Scientist: The starting design is an antibody Fv against a Streptomyces WXG100 family type VII secretion target.

Target: MADPELQELSKRATQLRSLADHIDGLADSPHKYATTTMKKWAGPHADHTRGELKKWQTKCHDVAEELRKEARECDKTVKEAKKP

Starting design: VH: EVQLQESGPSLVKPSQTLSLTCSVTGDSITYSDWSWIRKFPGNKLEYMGYIDYSGSADYHPSLKSRISITRDTSKNQHYLQLSSVTTEDTATYYCANHILDYWGEGTLVTVSA VL: DIVLTQSPATLSVTPGDSVSLSCRASQSVDSWLHWYQQKSHESPRLLIKYANKLQSGIPSRFSGSGSGTDFTLSINSVETEDFGMYFCQQRDDFPDTFGGGTKLEIK

The predicted pose of the binder on its target:
Amino acid sequence: MADPELQELSKRATQLRSLADHIDGLADSPHKYATTTMKKWAGPHADHTRGELKKWQTKCHDVAEELRKEARECDKTVKEAKKP
Amino acid sequence: EVQLQESGPSLVKPSQTLSLTCSVTGDSITYSDWSWIRKFPGNKLEYMGYIDYSGSADYHPSLKSRISITRDTSKNQHYLQLSSVTTEDTATYYCANHILDYWGEGTLVTVSA
Amino acid sequence: DIVLTQSPATLSVTPGDSVSLSCRASQSVDSWLHWYQQKSHESPRLLIKYANKLQSGIPSRFSGSGSGTDFTLSINSVETEDFGMYFCQQRDDFPDTFGGGTKLEIK
């Protein structure tokens, strides 16, 4: 693989990890607010809302981990291409 | 290639704290989320919880009062502590990455007087 | 917690047979269902993610289908290395849960 292609692949790995962190951050904040700042908010609607926010958070964490896996594959390809 | 290995005592007495270590090689633990799963006698699997890339943890609600998952990034290890164990906690304990495509070998922990 | 019910509990077959394993969820998990194989004295091995996405390194005789509450793992022409336990797992709603497993054994 040509050197410019390896450089692009390394950059993509960094970008994928950054995207994963952004996705986690977007999902974590609403769940934390609903469960800590608003922990005294009670009732069926409060329970439902916290539940839905947790489902969203969990799925975002899974998507983020798929992106981190893809980044690891990029790094592996670059490392294999540099073997003597 | 990512490899995980569980370690810790194989026998724990009731009311004590079960403590296990997961050692990760081939990747930094700060690049991923990491999970603990256990398999009871009779082939029942239970997802216990995870520690995320930033060090925050979430736990199975039935375990929340007695479980702790932590990490040491300098040793590239994460840890499971389960307090106040009973014989019902006898199981094979696995560590894994969060999406469960890399698993440790598992370690059997027996809780017995 | 979402309950996953796997059936049958045990499936006895001859190598070369084609089989289907069922996983039924107590509520919709959309496509957030995964399949694992566990052979004796081994750790679980991921076969299929998101109901039907065959994982790298898994033979093409394995396939998955379904969405919502009813899911199927199919093995076309079972080979001797396929005997063992099969588990489904949902990741739609925390905490993640696993089915009780189906044992695939030689007839």

How does it sit?

Colleague: Across a charged helical face, with VH near target H61, E65 and R72, and VL near K55, K59, D62 and E66. Every structure and binding outcome here comes from computation, not measurement. Numbering is sequential along each chain, and binder residues carry VH or VL.

Scientist: Would VL R91Y tighten or loosen the grip?

Colleague: Loosen it greatly, the predictions say. VL R91, in CDR-L3, forms a salt bridge with target D62, which neutral tyrosine cannot do. The mutant has no reliable pose.

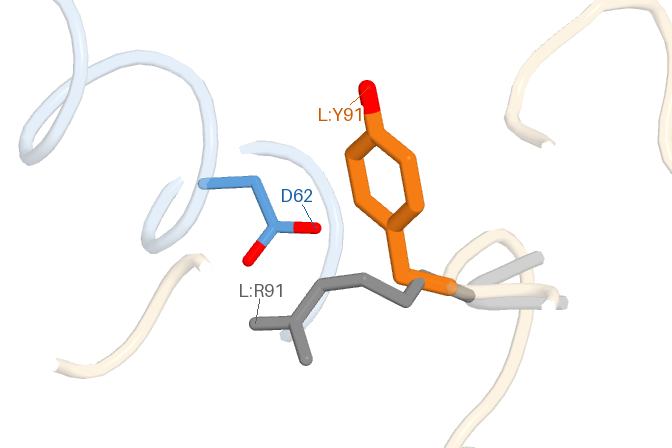
VL R91Y near target D62, overlaid on the earlier pose, with the old side chain gray, the new orange and target residues blue. Only one of the repeated predictions is pictured each time, with dashes for its possible hydrogen bonds; only those that persist from model to model count as bonds in the text.

Scientist: Could VL R91Q give a tighter hold?

Colleague: No, a far looser predicted hold, again without a dependable pose. Glutamine is slimmer and polar, so the shared problem is probably the missing charge opposite target D62.

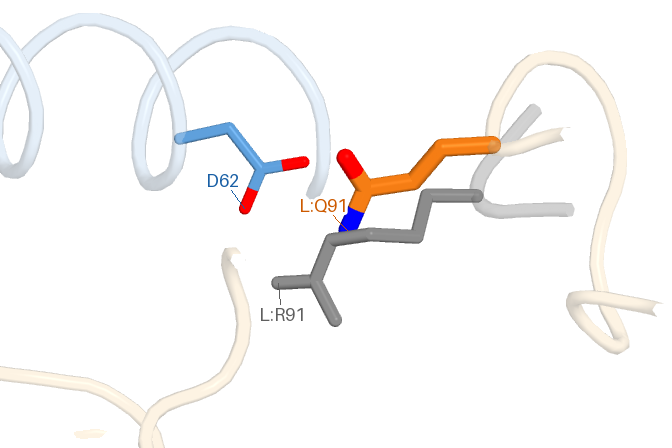
VL R91Q with target D62.

Scientist: What's the effect of VH D33K/VL Y50W?

Colleague: Positive, as modelled, making this the best design so far. In CDR-H1, VH D33 hydrogen-bonds to target H61 but sits against like-charged E65. Lysine instead bridges to target D24 and E65 and rests on H61, which plausibly outweighs nearing R68. In CDR-L2, tryptophan trades a hydrogen bond to target E66 for packing. Neither replacement can take sole credit.

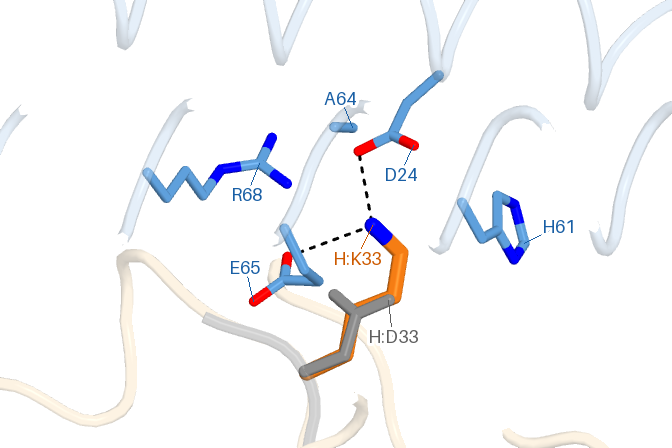
VH D33K with target D24, H61, E65 and R68.

Scientist: Is that design improved by VH Y53R/VH H98Y?

Colleague: It appears so in the predictions, and both carry forward. In CDR-H2, tyrosine packing on target D24 gives way to arginine pairing with D21 and lying against R68, despite their like charges. In CDR-H3, VH H98 rests on target E65, while the larger tyrosine also covers H61 and D62. Either change could help.

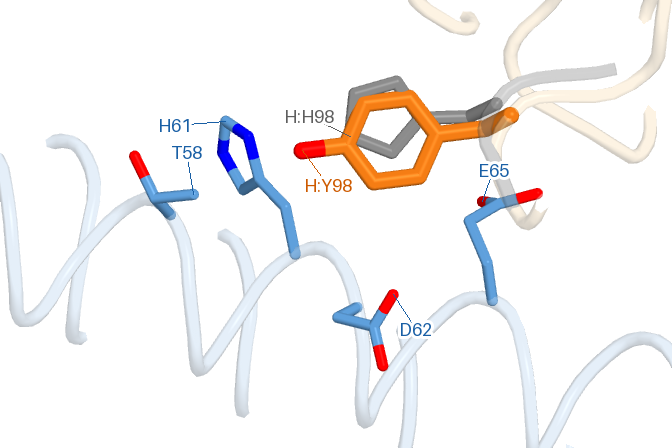
VH H98Y with target T58, H61, D62 and E65.

Scientist: If you tried VH D101S/VL W50Y, what would you anticipate?

Colleague: A predicted decline. Serine gives up the CDR-H3 salt bridge to target K69, and tyrosine only grazes target E66, where tryptophan packs. VL D92 also loses its bridge to target K55, so several losses may contribute.

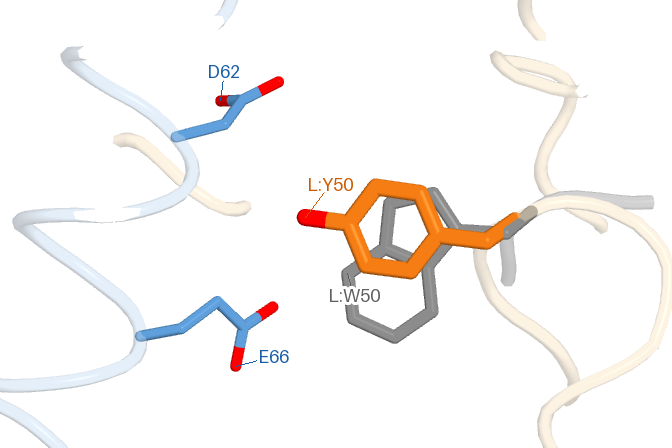
VL W50Y with target D62 and E66.

Scientist: So if I introduce VH K33Q/VL K49H, does binding go down?

Colleague: Yes, predicted binding drops. Glutamine still contacts target H61 and E65, but lacks lysine's salt bridges to D24 and E65. Histidine at the VL framework position loses the bridge to target E66. This acidic patch seems to prefer full positive charges.

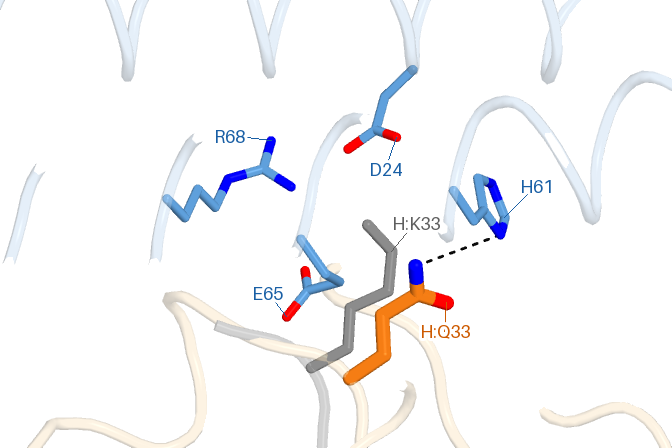
VH K33Q with target D24, H61, E65 and R68.

Scientist: Would VH R53K/VH I99Y tighten or loosen the grip?

Colleague: Loosen it sharply, by prediction. VH R53 pairs with target D21, and VH I99 in CDR-H3 nestles against target E65, E66 and K69. Lysine keeps the charge, while tyrosine might crowd that spot, but without a trustworthy pose this is conjecture.

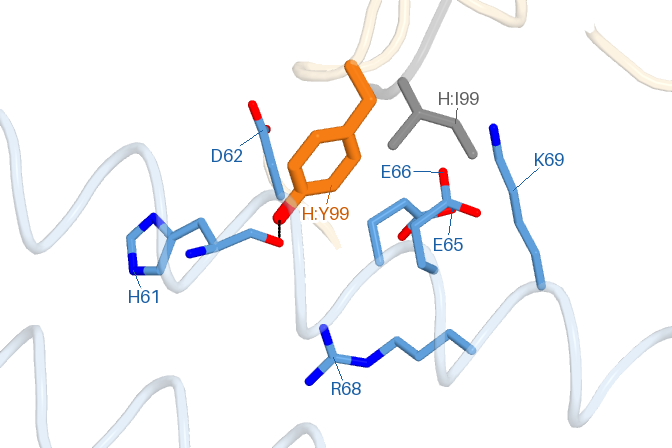
VH I99Y with target E65, E66 and K69.

Scientist: Could VH Y102R/VL K49G give a tighter hold?

Colleague: No, the computed hold is looser. VH Y102, in CDR-H3, only brushes target R72 and E73, and arginine finds no lasting partner. Glycine removes the bridge to target E66, and VH I99 loses packing on target E65 and K69. Those losses seem the likelier cause.

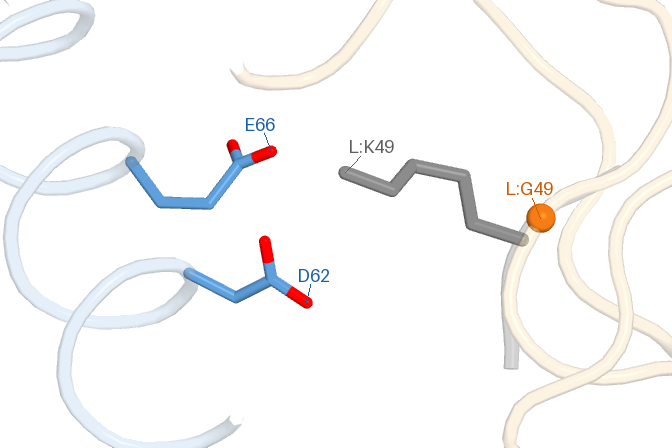
VL K49G with target D62 and E66.

Scientist: What's the effect of VH L100M?

Colleague: Neutral, as predicted. Neither hydrophobic side chain at this CDR-H3 position keeps contact with the target, so the best design so far stands.

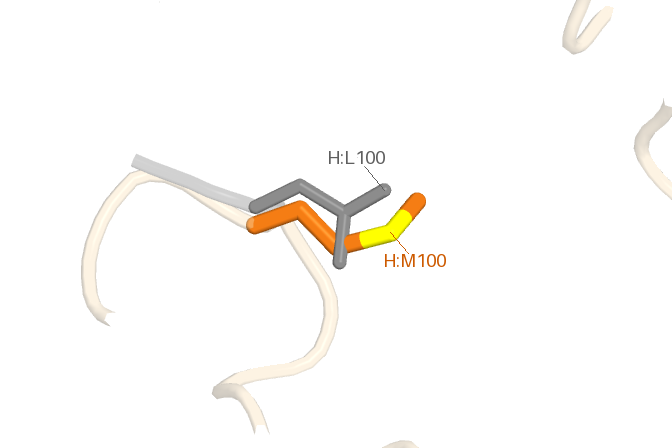
VH L100M, with no target residue close enough to draw.

Scientist: Is the binder improved by VL D96G?

Colleague: It appears so, by a large predicted margin, and this becomes the best design so far. The contacts don't explain it: neither residue at this CDR-L3 position steadily touches the target, and VL R91 even loses packing on target D62, though their salt bridge remains. Glycine may relax the loop or remove an awkward charge.

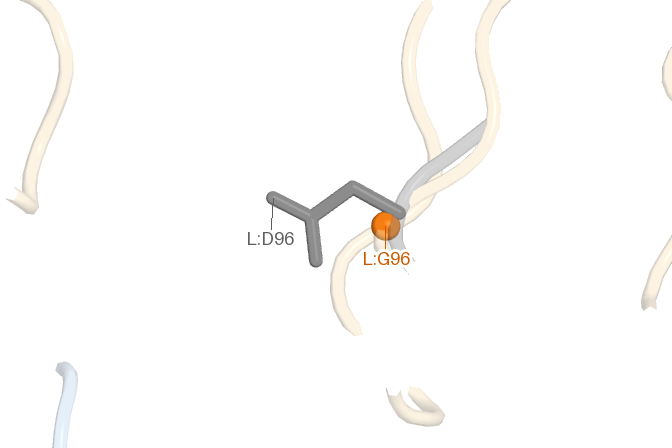
VL D96G, with no target residue close enough to draw.

Scientist: What would you anticipate from VL D92A?

Colleague: Essentially no predicted change. This CDR-L3 aspartate holds target K59 through a salt bridge and a backbone hydrogen bond, whereas alanine hardly reaches it. VL D30 picks up a bridge to that lysine, which may compensate.

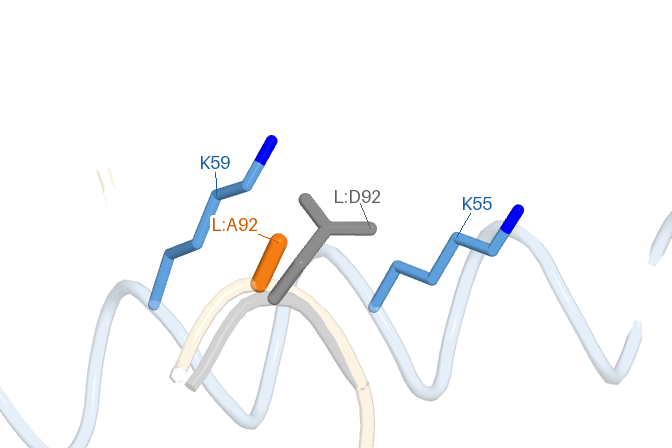
VL D92A with target K55 and K59.

Scientist: If I introduce VL Q27W, does binding go down?

Colleague: No, it holds steady in the model. This CDR-L1 glutamine only skims target K55, and tryptophan makes no stable contact, so little seems at stake.

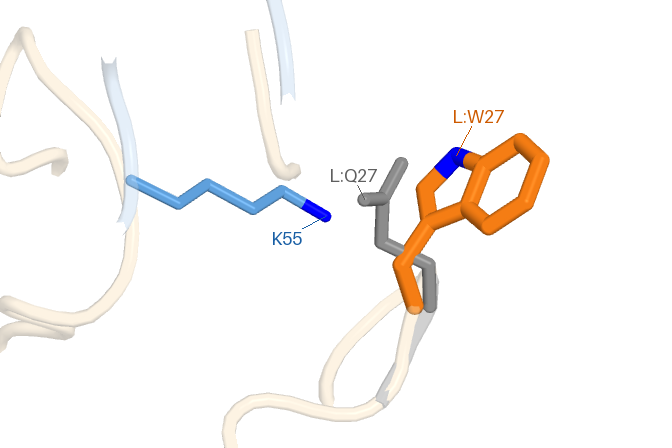
VL Q27W with target K55.

Scientist: Would VL W50Y/VL D92E tighten or loosen the grip?

Colleague: Neither, likely, going by the predictions. Tyrosine swaps packing on target E66 for a hydrogen bond, and glutamate preserves the bridge to target K59. That hints that VH D101S was the costlier partner in the earlier pair, though the background differs.

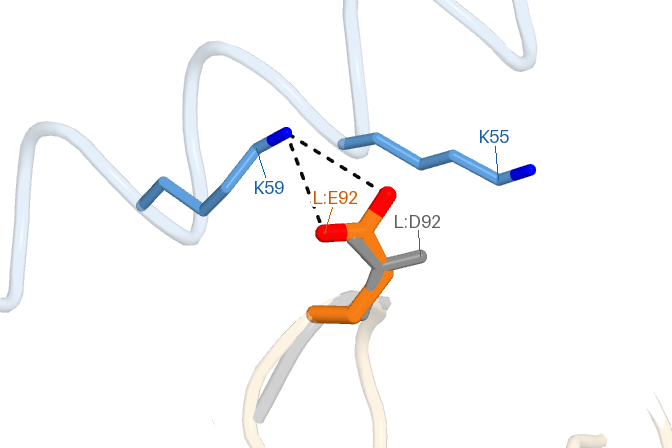
VL D92E with target K55 and K59.

Scientist: Could VL W32N give a tighter hold?

Colleague: No, a looser hold is expected. This CDR-L1 tryptophan lies across target K59 and D62, and the small asparagine keeps neither contact. VL W50 also loses its packing on target E66, and VL D92 its backbone bond to target K59, so the ring may support its neighbours.

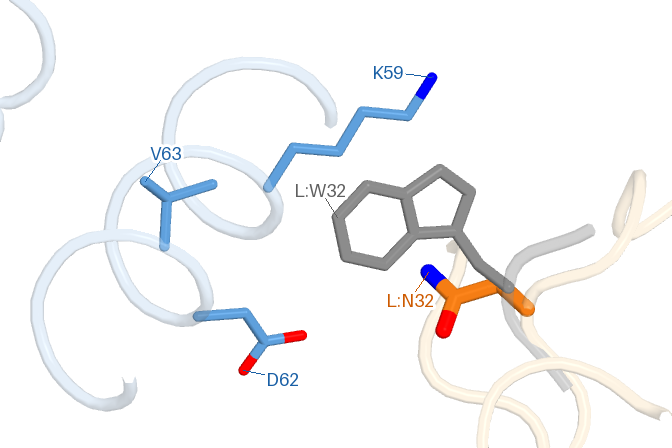
VL W32N with target K59, D62 and V63.

Scientist: What's the effect of VH I99V/VL R91F?

Colleague: Strongly negative, as computed. Valine keeps packing on target E65 but exchanges K69 for E66. Phenylalanine rests on target T58 and abandons the bridge to D62. VL K49 takes up that bridge, apparently without making up the loss. This fits the other VL R91 mutants, though valine may contribute.

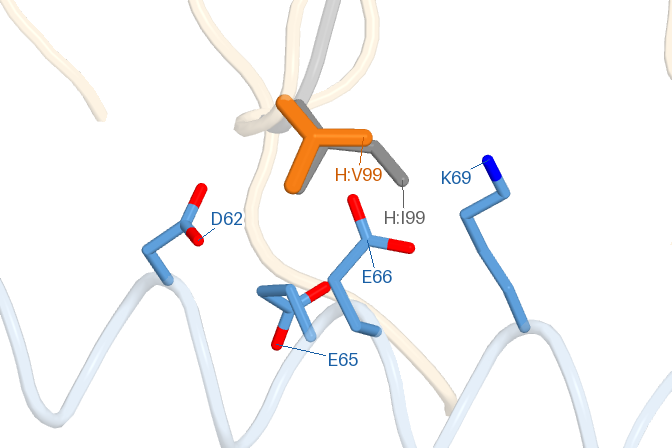
VH I99V with target D62, E65, E66 and K69.

Scientist: Is the binder improved by VH Y98H/VL W32Y?

Colleague: It appears not; predicted binding stays similar. Histidine keeps packing on target E65 but gives up H61 and D62, while tyrosine keeps target K59 but gives up D62. Smaller rings seem sufficient at both positions.

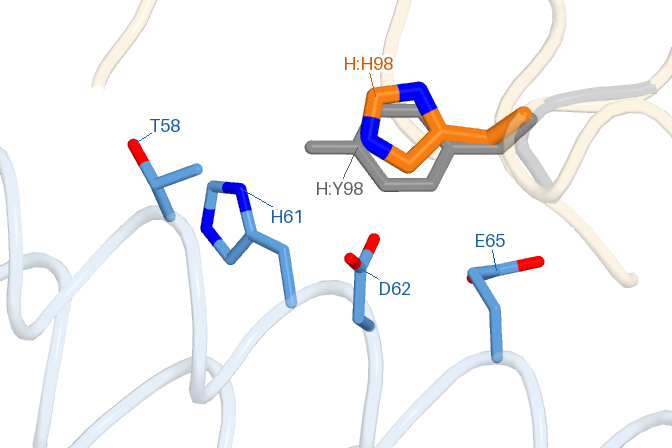
VH Y98H with target T58, H61, D62 and E65.

Scientist: And what would you anticipate from VH Y98T/VL W32E?

Colleague: A steep predicted decline. Threonine scarcely reaches target E65, and glutamate replaces packing on target K59 and D62 with a negative charge beside D62. Lost ring surface and repulsion probably both count.

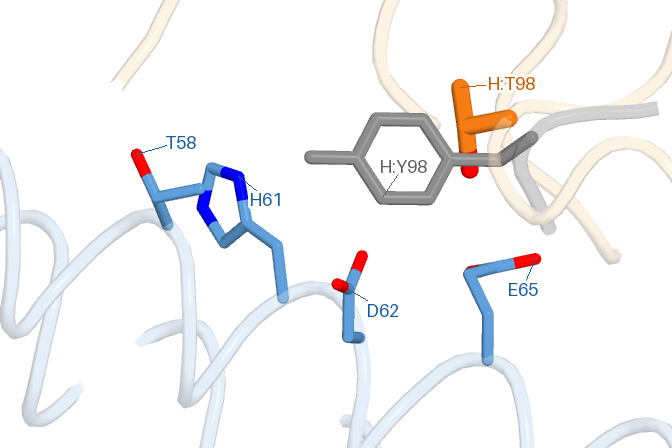
VH Y98T with target T58, H61, D62 and E65.

Scientist: Which design comes out best overall?

Colleague: The one carrying VH D33K/Y53R/H98Y and VL Y50W/D96G. It is predicted to bind far better than the start, with a confidently modelled interface.

Final design: VH: EVQLQESGPSLVKPSQTLSLTCSVTGDSITYSKWSWIRKFPGNKLEYMGYIDRSGSADYHPSLKSRISITRDTSKNQHYLQLSSVTTEDTATYYCANYILDYWGEGTLVTVSA VL: DIVLTQSPATLSVTPGDSVSLSCRASQSVDSWLHWYQQKSHESPRLLIKWANKLQSGIPSRFSGSGSGTDFTLSINSVETEDFGMYFCQQRDDFPGTFGGGTKLEIK

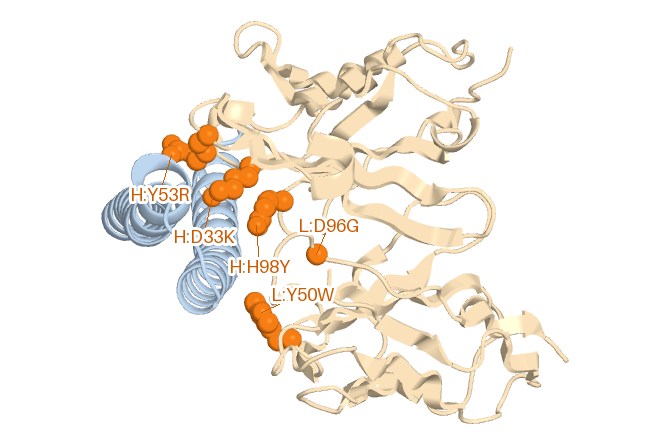
The final complex, with the target pale blue, the binder pale orange and side chains changed from the start as orange spheres.

Scientist: So what does this target want from a binder?

Colleague: The predictions favor positive side chains facing its acids, most clearly VL R91 at target D62. Evidence from paired replacements also supports VH K33 at target D24 and E65, VL K49 at E66, and VH R53 at D21, along with an acid, VH D101, at target K69.

They favor rings at VL 32 over target K59 and at VH 98 over target E65, and accept tryptophan or tyrosine at VL 50. Isoleucine is the safest choice at VH 99, and glycine beats aspartate at VL 96 despite making no steady contact. VL 27, VL 92 and VH 100 tolerate the replacements tried. The things to avoid are neutralizing the charges that meet the acidic patch, swapping those rings for small polar residues, and placing an acid beside target D62 or E65.